The target is a transposase IS200-like domain-containing protein from Pseudomonadota.

Target sequence: MPNYRRAWVQGGTYFFTVTLRDRRSNLLVREIDRLRRVIAQTKLNHPFHIDAWVVLPEHMHCLWTLPPGDADFATRWKVIKSGFARRIPQGESRSIEQQIRGQRGIWQARYWEHLIRDKTDYQRHFDYIHINPVKHGWVTAVKDWPYSTFHRAVAKGIYTNDWAGDLLLNVRAAERR

Starting minibinder sequence: MKLKEKAEKMLKESWEFFQEIDDKLEEFMDKNSGGGDGEKEYDEFFDEFFIFLKIYLLLAKAYKLLKKQ

The predicted pose of the binder on its target:
Amino acid sequence: MPNYRRAWVQGGTYFFTVTLRDRRSNLLVREIDRLRRVIAQTKLNHPFHIDAWVVLPEHMHCLWTLPPGDADFATRWKVIKSGFARRIPQGESRSIEQQIRGQRGIWQARYWEHLIRDKTDYQRHFDYIHINPVKHGWVTAVKDWPYSTFHRAVAKGIYTNDWAGDLLLNVRAAERR
Amino acid sequence: MKLKEKAEKMLKESWEFFQEIDDKLEEFMDKNSGGGDGEKEYDEFFDEFFIFLKIYLLLAKAYKLLKKQ
Repeated sequence: MPNYRRAWVQGGTYFFTVTLRDRRSNLLVREIDRLRRVIAQTKLNHPFHIDAWVVLPEHMHCLWTLPPGDADFATRWKVIKSGFARRIPQGESRSIEQQIRGQRGIWQARYWEHLIRDKTDYQRHFDYIHINPVKHGWVTAVKDWPYSTFHRAVAKGIYTNDWAGDLLLNVRAAERR
Repeated sequence: MKLKEKAEKMLKESWEFFQEIDDKLEEFMDKNSGGGDGEKEYDEFFDEFFIFLKIYLLLAKAYKLLKKQ
């Protein structure tokens, strides 16, 4: 029986969830400029398109499209994770044991990856990414989270500025004092 | 108004169910690497996420209509 599960889809679009070891940290948003620089640098040597990206304090979700014939998202994450960890001030969120072991000091070793299968799957993951700050309760409107491709999507006409806007405020506005 | 209070309760419970589904989806992603045998289970959680989000949004719309009275 053939293995219908695929680890590689060349030139495909993938959804990822990548997470810090310390789930109480705000390191990703505190060091967002460093994260952006590492990703930009990685794209120079290992090209990919960021279809969607949201950065939460201790984890991030993204949707990437890799070039045709290239399914090596693993190298891209390795470079990003190590590049970000190297730029963090010494002693930050790292034990001596973690420093000796290198790049795994701040990141969970594992990440979730999902190959996008069709247009509906793409649209759902695109929406899942952008609604994330509201569903986690960081903001009451999607437009209010600065660490998101939502604003780019609004500028491109993909979303209205008030898309999914007051999810928590709809509940809170309905609450009785 | 008793009807408005019932709608508010439904809305709160719908959000709680949605959050429960999302917690299970996030937990699944934390425990798994993807690209493997768990893709069917992932797809089911993901379908449920959007179904219950839609239910919540419809209830929120209904509640807003009742609140205007």

All structures and binding outcomes described here were computed, not measured.

## Round 1

The starting design was the first template, the best binder so far. Its mutations were phenylalanine 18 to asparagine, aspartate 37 to glutamate, tyrosine 42 to phenylalanine and tyrosine 63 to lysine. Phe18 had rested on target Lys135, while Tyr42 lay against target Phe15, Trp112, His114 and His125, hydrogen-bonding to the last. The others had no lasting contact.

With these mutations, predicted binding was greatly weakened. Phe42 kept only Trp112 and His125, without the hydrogen bond. Asn18 hydrogen-bonded to Lys135, but binder Asp22 and Glu26 lost their salt bridges to it. Either site could have been responsible.

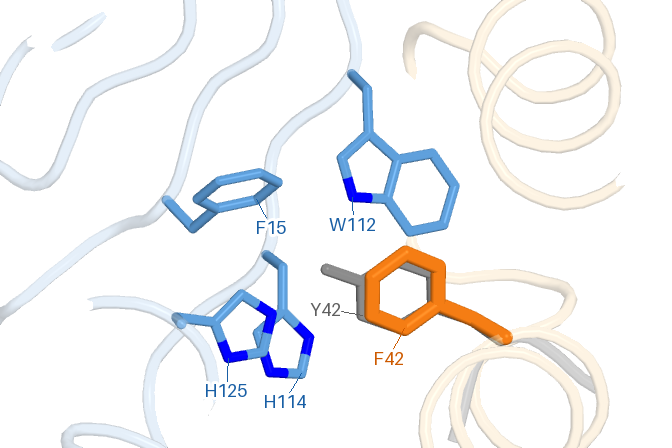
Tyrosine 42 to phenylalanine near target Phe15, Trp112, His114 and His125, with the old side chain gray, the new one orange and target residues blue. Only one of the repeated predictions is pictured each time, with dashes for its possible hydrogen bonds; the discussion ignores those that don't recur across predictions.

## Round 2

Tyrosine 42 to histidine altered the same ring, alongside leucine 65 to glutamate away from the interface.

Predicted association was disfavored relative to the template. His42 hydrogen-bonded to target Trp112 and His125 but no longer reached target Phe15, suggesting that polar contacts could not replace tyrosine's fuller fit.

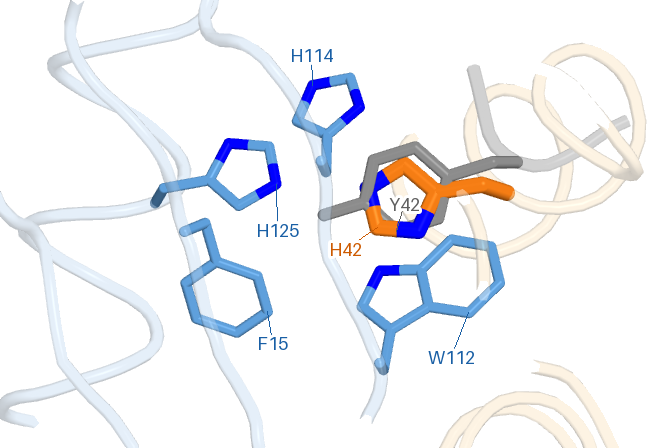
Tyrosine 42 to histidine near target Phe15, Trp112, His114 and His125.

## Round 3

Aspartate 43 to asparagine was paired with leucine 53 to isoleucine. Asp43 had formed a salt bridge with target Arg117, and Leu53 had touched target Ile131 and Leu167.

Predicted binding stayed about flat, and the template was retained. Asn43 only grazed target His114, and Ile53 kept just Leu167. The salt bridge seemed dispensable, perhaps because water competes for charged groups at a surface.

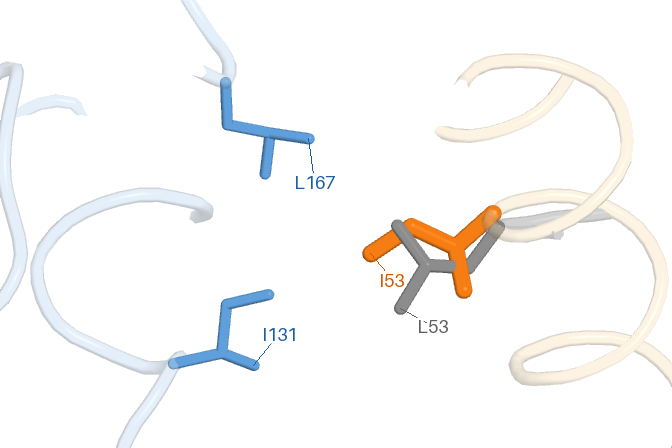
Leucine 53 to isoleucine near target Ile131 and Leu167.

## Round 4

Aspartate 43 to asparagine returned with glutamate 5 to isoleucine, lysine 12 to methionine and tyrosine 63 to leucine. Apart from Asp43's salt bridge, these residues had offered only Lys12's faint contact with target Val171.

The prediction pointed to a worse binder. Asn43 lay against Arg117, the other new residues stayed clear of the target, and the binder's loop traded hydrogen bonding with target Glu113 for Tyr111. Since Asn43 had been tolerated before, the cause was unclear.

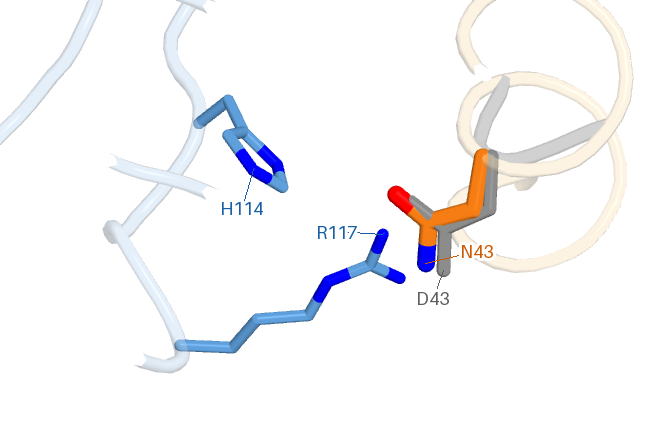
Aspartate 43 to asparagine near target His114 and Arg117.

## Round 5

This round combined glycine 34 to methionine, glutamate 39 to leucine, aspartate 43 to tryptophan and phenylalanine 50 to alanine. Gly34 had brushed target Trp112 and Glu113. Glu39 had hydrogen-bonded to target His114 and, like Asp43, paired with Arg117. Phe50 had covered target Arg124, Asp127 and Tyr128.

The modeled complex was strongly destabilized. The binder shifted, Met34 and Leu39 found no partners, and Ala50 reached only Arg124. Trp43 spread over target His114, Arg117 and Asp121, apparently too little to offset the lost charges and ring.

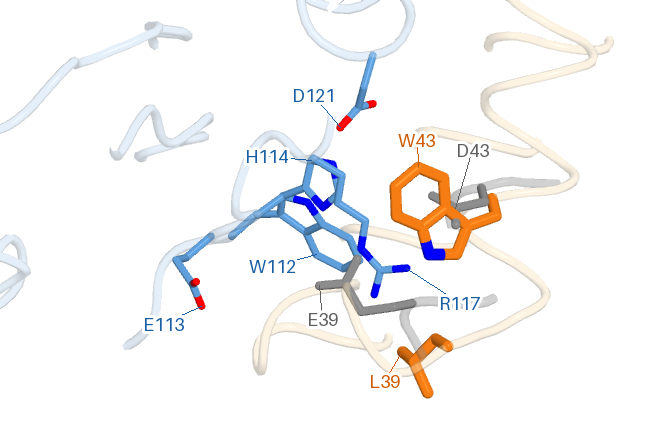
Aspartate 43 to tryptophan and glutamate 39 to leucine near target His114, Arg117 and Asp121.

## Round 6

Glutamine 19 to arginine came with glycine 36 to glutamine. Gln19 had hydrogen-bonded to the backbone of target Lys135, while Gly36 had no regular partner.

In a word, the predicted effect was neutral, and the template stayed. Arg19 preserved the backbone bond, which may explain why its positive charge was tolerated near Lys135. Gln36 added no contact.

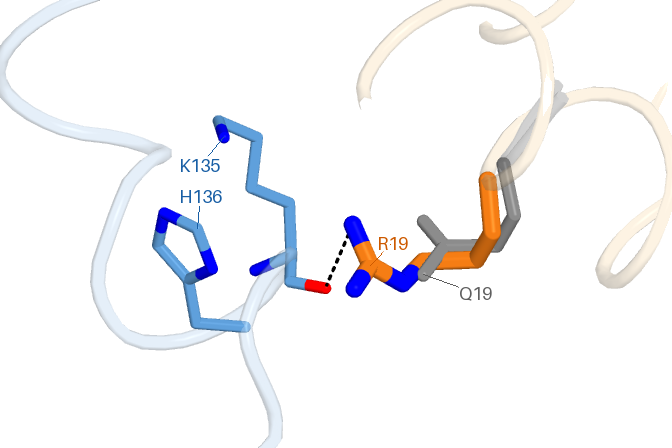
Glutamine 19 to arginine near target Lys135 and His136.

## Round 7

Glutamate 39 to arginine reversed the charge facing target His114 and Arg117. Lysine 64 to asparagine changed a residue with no persistent contact.

When these mutations entered the template, predicted binding weakened sharply. Arg39 scarcely met Arg117, the binder moved, and its loop lost hydrogen bonds to target Glu113. Losing an acid that held this end in place was a plausible cause.

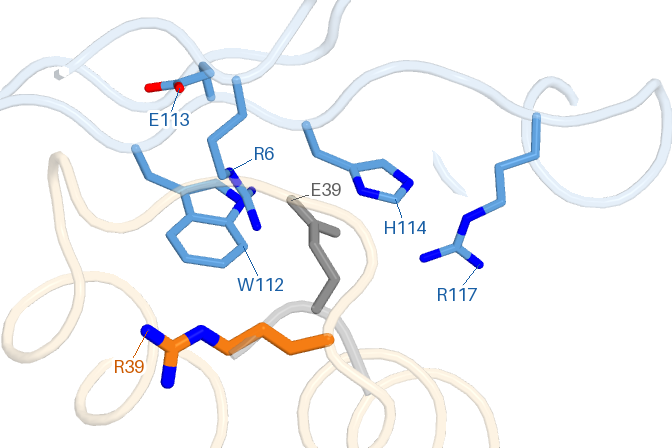
Glutamate 39 to arginine near target Glu113, His114 and Arg117.

## Round 8

The mutations were glutamate 26 to glutamine and glycine 35 to tyrosine. Glu26 had bridged to target Lys135 and hydrogen-bonded to Tyr128 and His136. Gly35 had bonded through its backbone to target Glu113.

For this binder, modeled association was less favorable than for the template. The pose changed, and Gln26 only skimmed its former partners, while Tyr35 leaned on and hydrogen-bonded to target Arg110. Losing either glutamate's interactions or glycine's flexibility could have hurt.

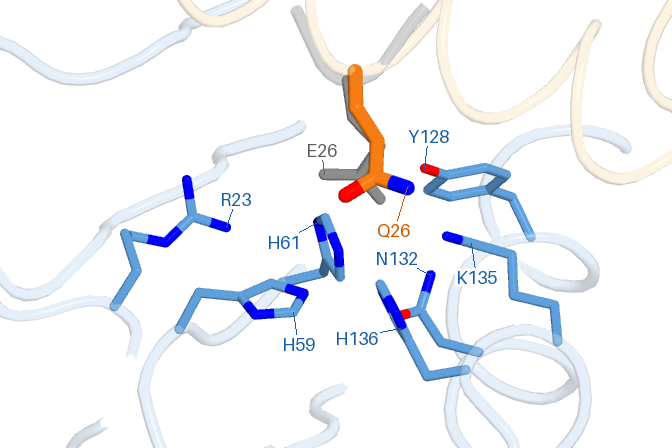
Glutamate 26 to glutamine near target Tyr128, Lys135 and His136.

## Round 9

Phenylalanine 18 to methionine and glutamine 19 to methionine changed residues contacting target Lys135. They came with asparagine 32 to glutamine, beside target Trp112, and aspartate 47 to tyrosine, at a salt bridge with target Arg124.

Predicted binding went down. Gln32 kept Trp112, but Met18 lost contact, and Met19 and Tyr47 merely rested against their partners. Trading a hydrogen bond and a salt bridge for packing may have contributed.

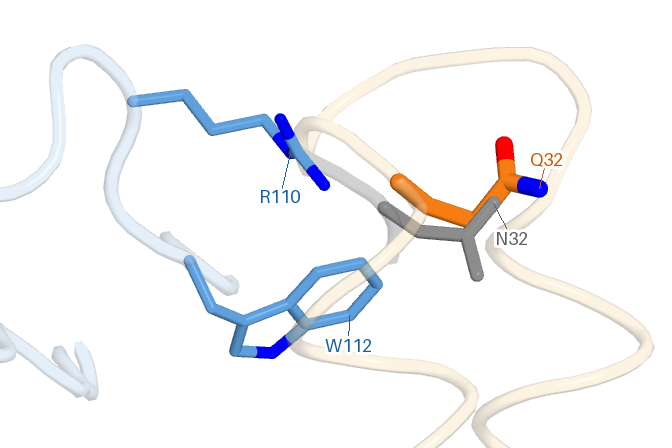
Asparagine 32 to glutamine near target Arg110 and Trp112.

## Round 10

This round made leucine 11 to isoleucine, phenylalanine 18 to tyrosine, glutamate 26 to aspartate and lysine 67 to leucine. Leu11 had touched target Val171, Phe18 and Glu26 had flanked target Lys135, and Lys67 had been free.

The result was predicted to be a much worse binder. Ile11 and Tyr18 kept their partners, and the shorter Asp26 retained Tyr128 and Lys135 but lost His136. Reach may have mattered, although the contacts hardly explained so large a drop.

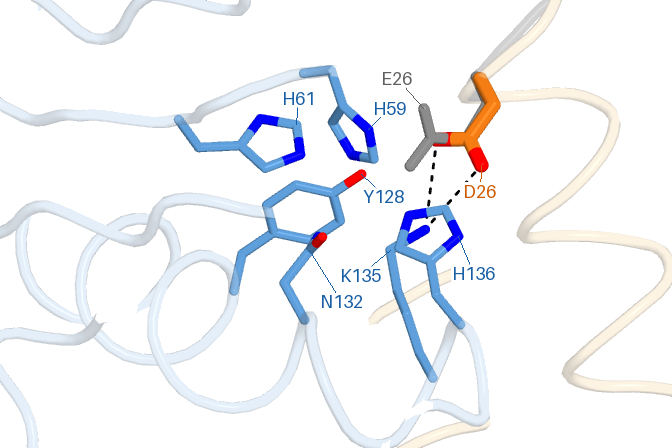
Glutamate 26 to aspartate near target Tyr128, Lys135 and His136.

## Round 11

Glutamate 26 to methionine joined tyrosine 42 to valine, phenylalanine 46 to leucine and leucine 53 to valine. Phe46 had lain on target Arg124, His125 and Tyr128, between the patches held by Tyr42 and Leu53, while Glu26 had bonded to Tyr128, Lys135 and His136.

Modeling gave a severely destabilized complex. Met26 lay against target His59 and His61, Val42 kept only Trp112, Leu46 lost Arg124, and Val53 lost contact altogether. Smaller side chains probably left the second helix underpacked, compounding the lost polar bonds.

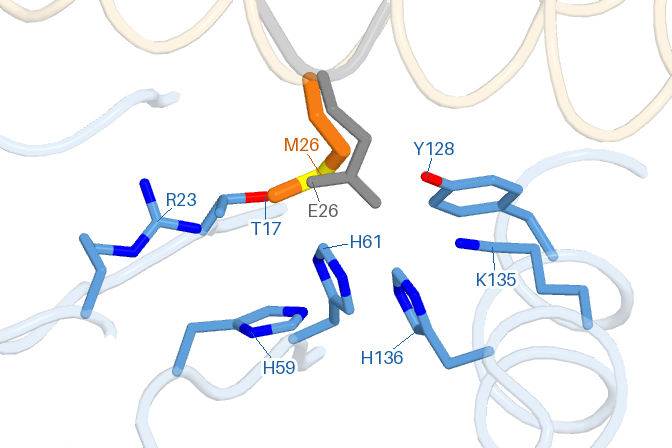
Glutamate 26 to methionine near target His59, His61, Tyr128, Lys135 and His136.

## Round 12

Leucine 25 to isoleucine, against target Tyr128, was combined with glutamate 39 to asparagine, facing target His114 and Arg117.

The prediction, in short, was far worse. Ile25 kept Tyr128, but Asn39 found no partner and the binder shifted. Nonpolar, positive and neutral polar replacements had now all accompanied large losses, suggesting that this template depended on Glu39.

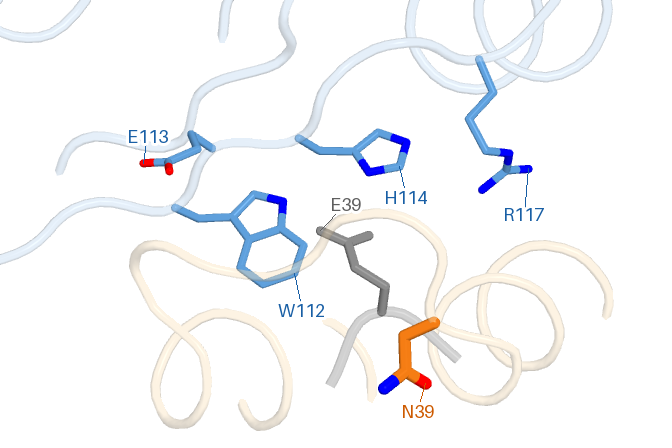
Glutamate 39 to asparagine near target His114 and Arg117.

## Round 13

Methionine 29 to glutamine accompanied phenylalanine 50 to serine. Met29 had nestled among target Phe15, Trp112 and Tyr128, and Phe50 had spanned target Arg124, Asp127 and Tyr128.

Introducing these mutations weakened predicted binding. In a shifted pose, Gln29 kept only Trp112 and Ser50 only Arg124. As with alanine earlier, a small residue at position 50 probably covered too little surface.

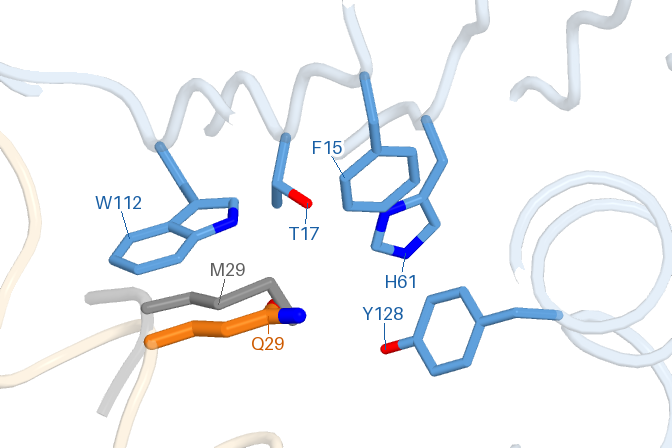
Methionine 29 to glutamine near target Phe15, Trp112 and Tyr128.

## Round 14

Methionine 29 to glutamine returned with glutamate 8 to lysine, tryptophan 15 to phenylalanine and phenylalanine 49 to methionine. Met29 had sat in its aromatic patch, and Glu8 had been free. Trp15 had touched target Leu168, and Phe49 target Tyr128 and Lys135.

Predicted association was favored over the template, and this design became the new template with all four mutations. The binder shifted, and its Phe15 settled against target Val134, Lys135 and Leu167, while Phe18 reached Ile131. Gln29 hydrogen-bonded to target Thr17, Met49 kept Tyr128, and Lys8 brushed Leu169. Smaller residues at 15 and 49 may have allowed a closer fit, though no mutation was isolated.

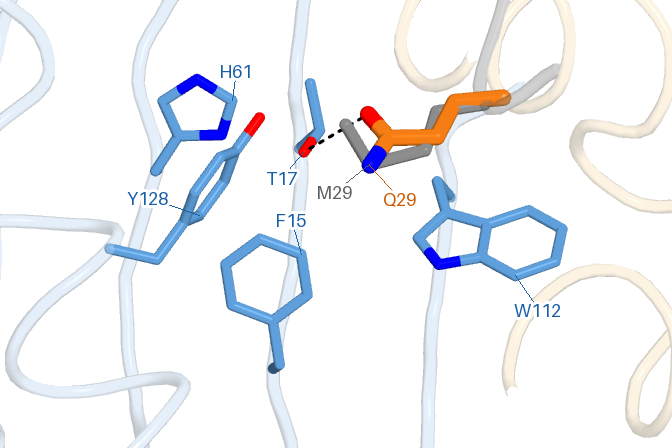
Methionine 29 to glutamine near target Thr17, Trp112 and Tyr128.

## Round 15

The mutations were aspartate 30 to tryptophan, asparagine 32 to phenylalanine, glycine 34 to tyrosine and phenylalanine 50 to glutamate. Asp30 had paired with target Arg23, Asn32 had grazed Trp112, Gly34 had bonded to Tyr111's backbone, and Phe50 had covered Arg124 and Asp127.

Predicted binding fell steeply. No reliable bound arrangement emerged, so new contacts could not be assigned. Bulky rings around the loop and an acid near target Asp127 were both plausible liabilities.

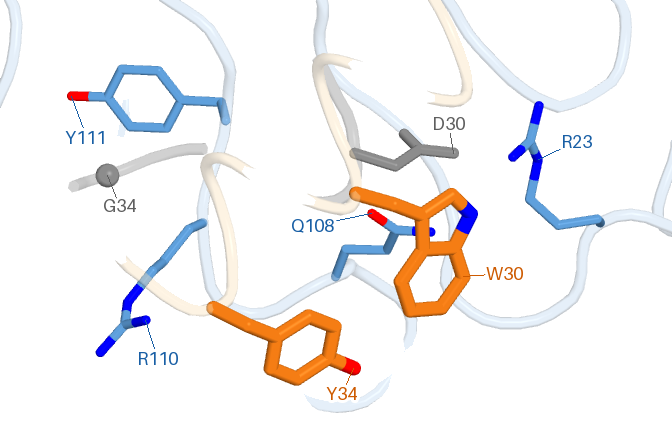
Glycine 34 to tyrosine and aspartate 30 to tryptophan, overlaid on the template's pose near target Arg23, Arg110 and Tyr111.

## Round 16

This round combined lysine 12 to leucine, phenylalanine 15 to histidine, glutamine 29 to methionine and phenylalanine 50 to serine. Lys12 had touched target Val171, and binder Phe15 had met Val134, Lys135 and Leu167. Gln29 had contacted Thr17 and Trp112, and Phe50 Arg124 and Asp127.

The model indicated a poorer binder. The pose moved, Leu12 only brushed target Leu169, and Met29 lay against target Phe15, Thr17 and Trp112. His15 and Ser50 hydrogen-bonded to Val134's backbone and Arg124, respectively, which apparently could not replace the phenylalanines' packing.

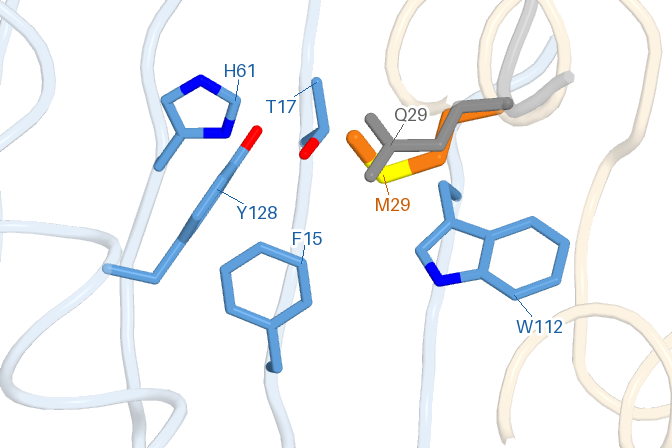
Glutamine 29 to methionine near target Phe15, Thr17 and Trp112.

## Round 17

Glutamine 29 to methionine was paired with alanine 60 to isoleucine. Gln29 had contacted target Thr17 and Trp112, while Ala60 had only just reached target Ala164.

The modeled complex was stabilized, and both mutations were kept. Met29 stayed on Trp112, while Ile60 extended onto Ala164 and Gly165. Binder Tyr56 gained packing on Ala164, Tyr42 regained target Phe15, and Glu26 recovered its bond to Tyr128. Isoleucine plausibly filled spare space, although methionine may have shared the credit.

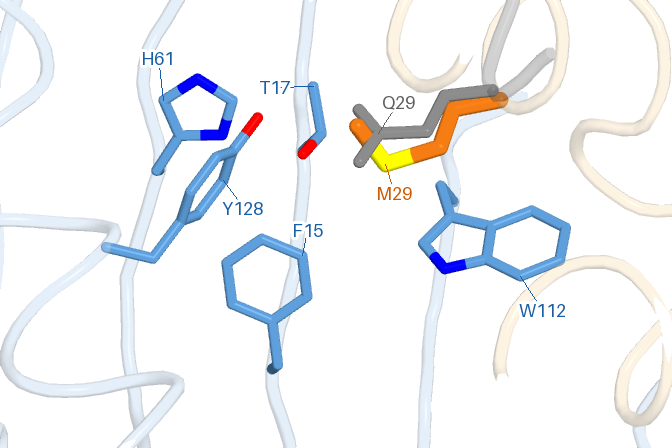
Glutamine 29 to methionine near target Phe15, Thr17, Trp112 and Tyr128.

## What the predictions favor

The round 17 design was the best overall, with a confidently predicted interface. It differed from the start by Lys8, Phe15, Met49 and Ile60.

Final sequence: MKLKEKAKKMLKESFEFFQEIDDKLEEFMDKNSGGGDGEKEYDEFFDEMFIFLKIYLLLIKAYKLLKKQ

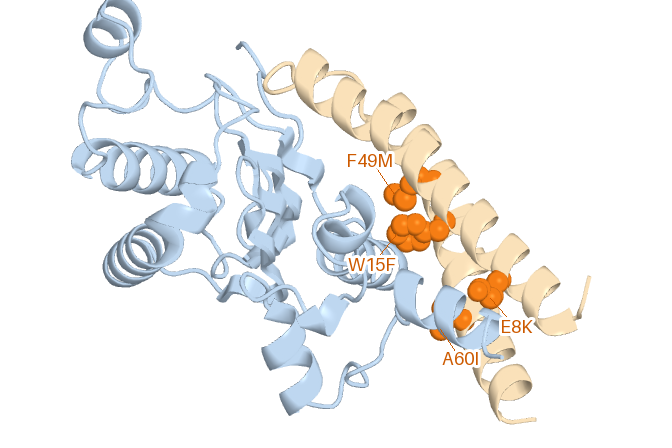
The final complex, with the target pale blue, the binder pale orange and side chains that differ from the start as orange spheres.

The predictions favored large aromatic residues on the binder's second helix: Tyr42 against target Trp112, His114 and His125, with Phe46 and Phe50 along the stretch from Arg124 to Tyr128. Nonpolar Phe15 and Phe18 suited the surface around target Ile131 and Lys135, as did Ile60 beside Ala164. Acids suited the target's basic residues, particularly Glu26 near Lys135. Glu39 appeared important in the starting pose, though it was not among the final contacts. Positions 19, 29 and 43 allowed some variation.

Most mutations were tested in groups, but the predictions argued against shrinking the second helix's aromatic anchors, replacing Glu26 or Glu39, crowding the loop, or giving up broad packing for a hydrogen bond.